# Designing a minibinder against a Solimonas host attachment protein

The target was a host attachment protein from Solimonas, or possibly one domain of it.

Target sequence: MTYPRNTGPVPQKPFTVWVVVADAARARILEAHHHDGELREIGDRINAEARLQPHEAQADRAGQVMQGSHGGAHAFEPRQSYEEHVATAFARQLGHELCEARQKGAVQRLYLLADPAFLGHLRAELDAPTQALVVEERATDLVRRPLQDIRKSLPERL

Starting binder sequence: DDVLNDDVIQEFISDAKNLLNTIESIRASGDGKQKRYLFRRLIGNAGRFREALEETLEEMEEEAQ

Co-folded model of the target and the binder:
Amino acid sequence: MTYPRNTGPVPQKPFTVWVVVADAARARILEAHHHDGELREIGDRINAEARLQPHEAQADRAGQVMQGSHGGAHAFEPRQSYEEHVATAFARQLGHELCEARQKGAVQRLYLLADPAFLGHLRAELDAPTQALVVEERATDLVRRPLQDIRKSLPERL
Amino acid sequence: DDVLNDDVIQEFISDAKNLLNTIESIRASGDGKQKRYLFRRLIGNAGRFREALEETLEEMEEEAQ
Repeated sequence: MTYPRNTGPVPQKPFTVWVVVADAARARILEAHHHDGELREIGDRINAEARLQPHEAQADRAGQVMQGSHGGAHAFEPRQSYEEHVATAFARQLGHELCEARQKGAVQRLYLLADPAFLGHLRAELDAPTQALVVEERATDLVRRPLQDIRKSLPERL
Repeated sequence: DDVLNDDVIQEFISDAKNLLNTIESIRASGDGKQKRYLFRRLIGNAGRFREALEETLEEMEEEAQ
């Protein structure tokens, strides 16, 4: 229901908005059920590998990543390549969750709020039907902000 | 009051601005994947806008009865 002008006892179409607020280390999923609705946090995803120190994370990942490969080029990749891999894997997990939610009919509208790099990763992981649910993107990292600030950054009517 | 009041008109204007901004972003994009993504978004938002207009017209027609 896009515009709740006649809200009598007539049966209503499902209306669920998700606001995804994310960066490479964390993703928060906020939900509203009305255009003017308050946001309620329904999910908080932590990317544990984004929090590891580079030397510790690199040792674990290098061992696992190279287990089936003997390519010399992979041995030359910098720490930035590892961080990109970790972010991409996290974006894939989040994207899969959004696509499943769309398939189950659990969400009808999406707002994506993420830093520019992660936003790019996340877009790449959405299938076409889920991309069509995206009303608006904001290329800004609001992960650490309280719900009130996040709500103010969004259109008055979702 | 009137079904087509100023608040409703402002919502349509806001929706139209969102569509226009998306079209401009498509034009500015040099990346084919990004263009397809933005176009999918545009189609979705255009469909929701059309639905809102149809619902408003239905309400106007019901009041005329």

All structures and effects described here were computed, and none was confirmed by experiment.

## The second helix and the target's Ala128 and Gln131

Round 1 made the replacement R40K, and predicted affinity was lower. Arg40, in the binder's second helix, had rested against the target's Ala128 and Gln131, whereas the lysine variant could not be placed on the target with confidence. Keeping the positive charge was evidently not enough. The starting design remained the parent, the best design so far and the basis for the next round.

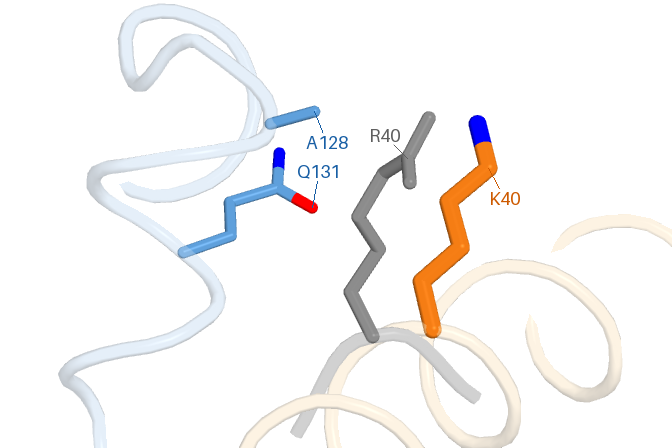
R40K beside the target's Ala128 and Gln131, with the old side chain in gray, the new one in orange and target residues in blue. Only one of the repeated predictions is pictured each time, with dashes for its possible hydrogen bonds; the discussion ignores those that don't recur across predictions.

Round 2 combined F39L and E55D, and the pair came out ahead in the prediction. Neither second-helix position touched the target consistently before or after, so the contacts did not explain the gain. Both replacements were carried forward.

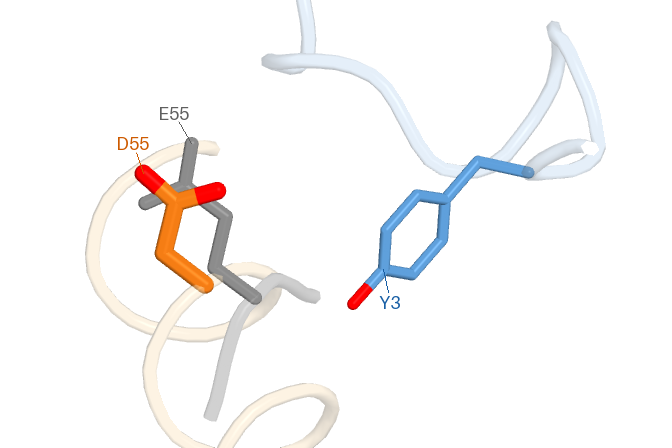
E55D, shown with the target's Tyr3.

## Contacts with the target's Arg157 and Ala132

In round 3, E11R with E51L was predicted to weaken binding sharply. Glu11, in the binder's first helix, had packed against the target's Arg157 and formed a salt bridge with it. Arginine still packed there but set one positive charge beside another. On the second helix, Leu51 lost the salt bridge that Glu51 had made with the target's Lys13, and the binder shifted. Either change could have contributed, and neither was kept.

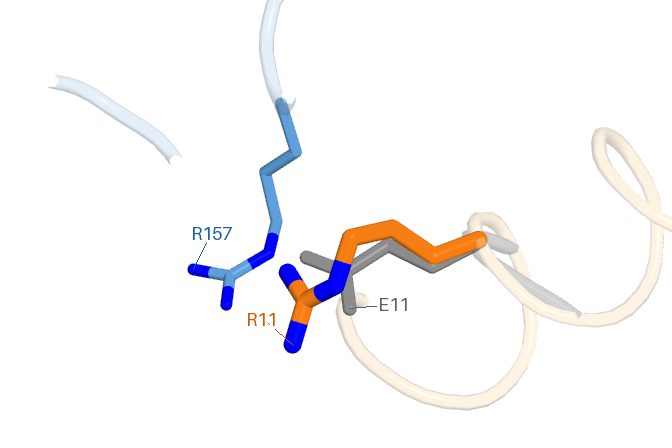
E11R near the target's Arg157, with the old binder laid onto the new pose.

G44I, in round 4, left predicted affinity far lower. The binder's Gly44 had only grazed the target's Ala132, and with isoleucine no reliable binding position emerged. Glycine has no side chain, so a bulky, branched residue probably crowded a spot where the second helix ran close to the target. Glycine stayed.

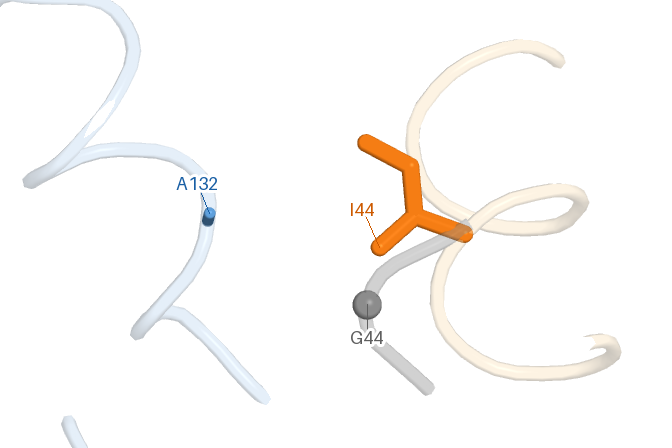
G44I next to the target's Ala132.

## The target strand at Val135 and Glu136

Round 5 paired N45L with E51D and came out behind in the prediction. The amide of Asn45, in the second helix, had hydrogen-bonded to the backbone of the target's Val135. Leucine kept the packing on that valine but could not make the bond, while the shorter Asp51 no longer paired with the target's Lys13.

The binder also moved. Its Gln10 replaced Glu11 in packing on the target's Arg157, its Asn18 traded a backbone hydrogen bond to Val135 for packing, its Arg41 gained a bond to the Val134 backbone, and its Arg48 came off Arg109. The new contacts apparently did not repay the losses, and the parent was retained.

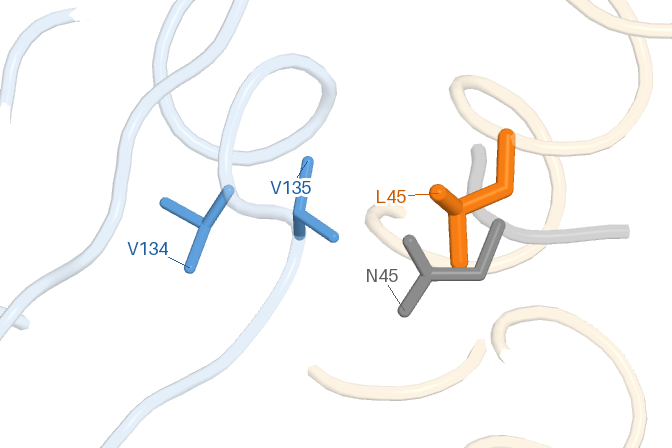
N45L beside the target's Val134 and Val135.

N18L and N21D, both in the first helix, were made together in round 6 and were predicted to strengthen binding greatly. Asn18 had hydrogen-bonded to the target's Val135 backbone, whereas leucine lay against the neighboring Glu136. Position 21 made no lasting contact in either form, and the binder's Arg48 lost its packing on the target's Leu133. Leucine may have fitted well against the nonpolar stem of the glutamate side chain, although its share of the gain could not be separated from that of Asp21. This design became the parent.

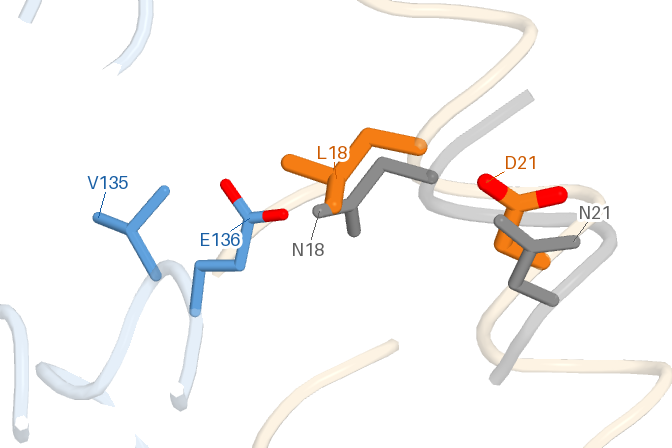
N18L and N21D, with the target's Val135 and Glu136.

## The target surface from Arg109 to Glu137

Predicted affinity was much lower in round 7, which introduced E11Q and R48E. The binder's Arg48, in the second helix, had packed on the target's Arg109 despite their like charges and donated a hydrogen bond to the Ala132 backbone. Glutamate might seem a better partner for Arg109, but it cannot donate that bond. Gln11, meanwhile, lacked the charge for a salt bridge to the target's Arg157. The variant had no dependable modelled position, so the cause remained uncertain, and it was discarded.

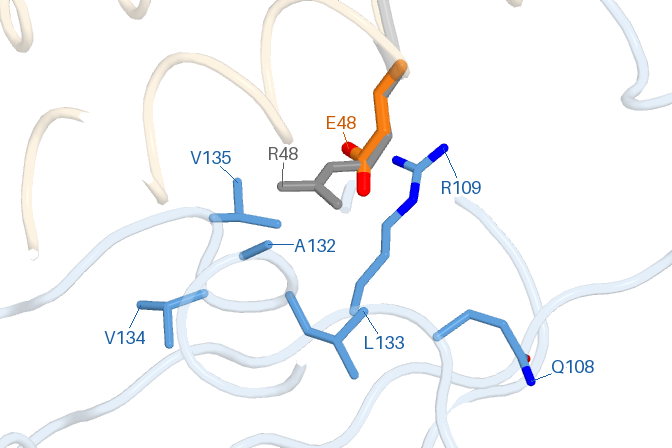
R48E laid onto the earlier design's pose, among target residues including Arg109, Ala132 and Leu133.

Round 8 tested R41E with A52R, both in the second helix, and fell far behind in the prediction. Arg41 had packed on the target's Val134 and formed a salt bridge with Glu137, while Ala52 had no regular contact. No trustworthy complex was obtained. Placing an acid opposite Glu137 was the likelier cause, though Arg52 could not be excluded, and both replacements were dropped.

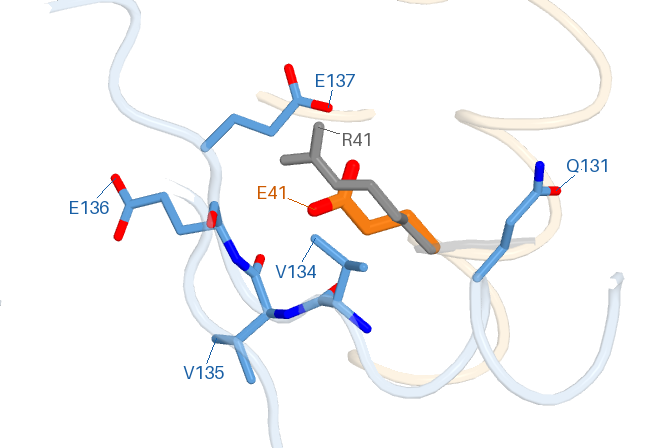
R41E laid onto the earlier design's pose, near target residues including Val134 and Glu137.

In round 9, Y37L and E59Y were predicted to weaken binding substantially. Tyr37, in the second helix, had lain against the target's Arg123, Gln131 and Glu137 and hydrogen-bonded to Glu137. The binder's Glu59 had merely brushed the target's Val10. The variant's placement was uncertain, plausibly because leucine offers neither a broad ring nor a hydroxyl, although Tyr59 may also have mattered. The parent was unchanged.

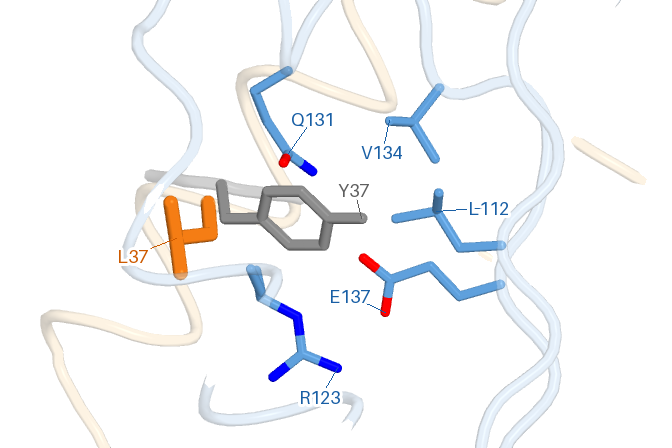
Y37L among the target's Leu112, Arg123, Gln131, Val134 and Glu137.

## Along the length of the second helix

E58D, in round 10, left predicted affinity essentially unchanged. The binder's Glu58 had hydrogen-bonded to the target's Gln12, and the shorter aspartate held no persistent contact. That peripheral bond therefore seemed to contribute little. The replacement was not adopted.

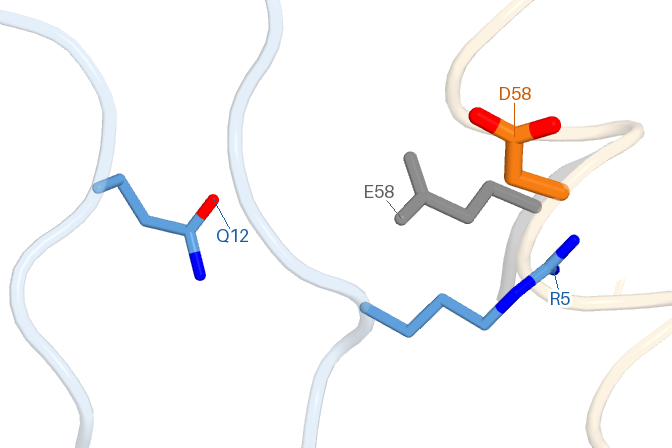
E58D, shown with the target's Arg5 and Gln12.

Round 11 made the replacement R40N, and predicted affinity was higher. In the parent, Arg40 had packed on the target's Ala128 and Gln131 and also hydrogen-bonded to Gln131. Asparagine kept the Ala128 packing and the hydrogen bond. Elsewhere, the binder's Asp15 gained a salt bridge to the target's Arg157 and its Arg41 bonded to the Val135 backbone, while its Asn45 stopped packing on Val135. Considered alongside the lysine of round 1, this suggested that a compact, neutral amide suited the site better than a long cation. Asn40 was carried forward.

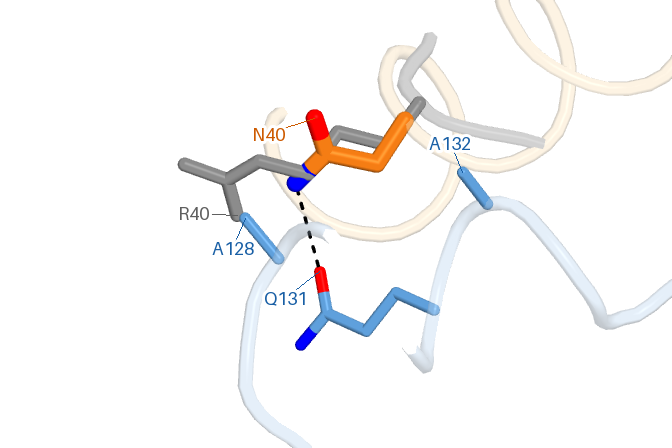
R40N beside the target's Ala128, Gln131 and Ala132.

With Y37N in round 12, the design came out far behind in the prediction and was set aside. The tyrosine had spanned the target's Arg123, Gln131 and Glu137, whereas the asparagine variant found no convincing position. Asparagine can form hydrogen bonds but probably lacked the reach and surface of the ring, consistent with the leucine result in round 9.

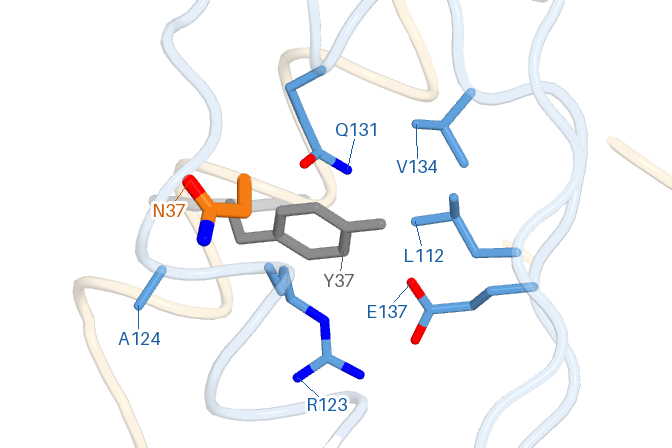
Y37N among target residues including Arg123, Gln131 and Glu137.

Round 13 introduced E63P, with little difference in predicted affinity. Neither residue engaged the target consistently, although the binder shifted and its Asp15 lost the salt bridge to the target's Arg157. Proline usually disrupts helices but was perhaps tolerated so near the end of the chain. The parent kept Glu63.

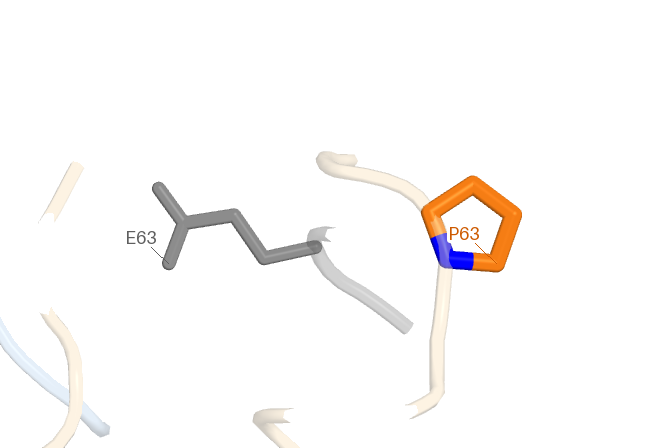
E63P, with the old binder laid onto the new pose and no target residue near enough to draw.

## The target backbone at Ala132 and Val135

R48N, in round 14, was predicted to weaken binding severely and was not kept. Arg48 had packed on the target's Arg109 and bonded to the Ala132 backbone, and without it the binder could not be positioned reliably. This replacement isolated position 48, and it suggested that arginine's reach and hydrogen bonding outweighed any repulsion from Arg109.

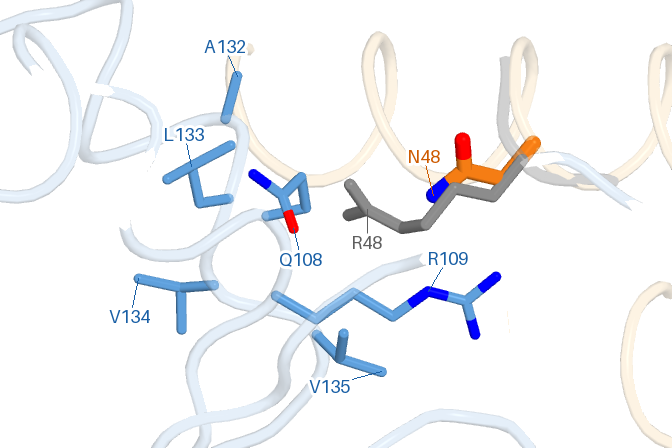
R48N laid onto the earlier design's pose, near target residues including Arg109 and Ala132.

Round 15 combined N45M and R48L, and predicted affinity was far lower. The binder's Asn45 and Arg48 had bonded to the target backbone at Val135 and Ala132, respectively, which neither nonpolar side chain could do. The modelled placement again became unreliable, and the parent stood.

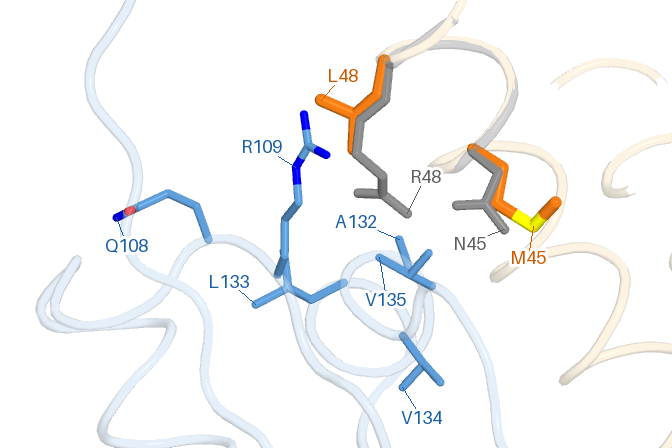
R48L and N45M laid onto the earlier design's pose, near target residues including Arg109, Ala132 and Val135.

D2P with N45M, in round 16, came out behind in the prediction and was rejected. Position 2, in a binder loop, had no sustained target contact either way. Met45 packed on the target's Val135 in place of the backbone hydrogen bond, and the binder's Arg41 gained a bond to the Val134 backbone. As in round 5, packing seemed a poor substitute for the amide's bond, though neither round isolated position 45. The milder loss here also pointed to R48L as the larger problem in round 15.

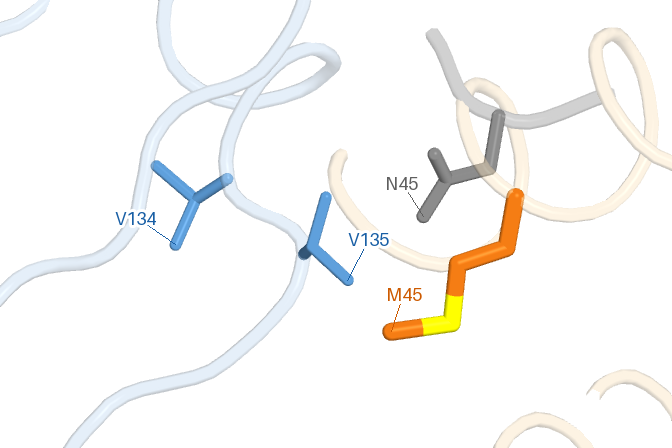
N45M beside the target's Val134 and Val135.

## The interface as a whole

The best design came from round 11 and carried N18L, N21D, F39L, R40N and E55D. Its interface was modelled with confidence, and its predicted affinity was far higher than that of the starting design.

Final binder sequence: DDVLNDDVIQEFISDAKLLLDTIESIRASGDGKQKRYLLNRLIGNAGRFREALEDTLEEMEEEAQ

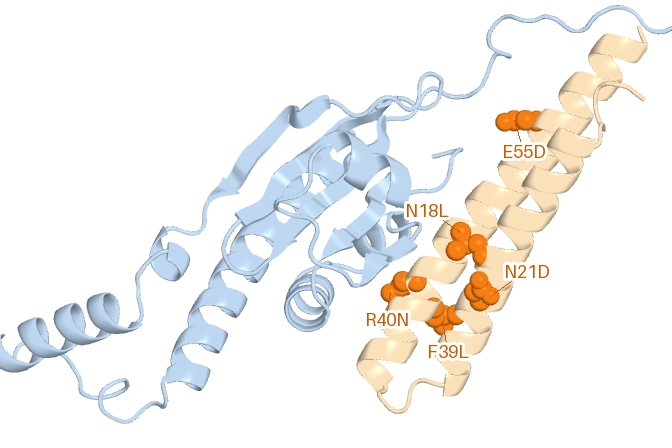
The final complex, with the target in pale blue, the binder in pale orange and side chains that differ from the start as orange spheres.

On the binder's first helix, the predictions favored an acidic Glu11 facing the target's Arg157, and Leu18 against Glu136, the latter tested only together with Asp21. On the second helix, they favored the ring and hydroxyl of Tyr37 across the target's Arg123, Gln131 and Glu137, a compact Asn40 by Ala128 and Gln131, and a positive Arg41 opposite Glu137. They also favored glycine at position 44, with Asn45 and Arg48 hydrogen-bonding to the target backbone at Val135 and Ala132.

The predictions argued against smaller side chains at binder positions 37 and 48, lysine at 40 and bulk at 44. With less certainty, because the replacements came in pairs, they also disfavored charge reversal at 11 or 41, nonpolar residues at 45 and loss of the Glu51 salt bridge to the target's Lys13.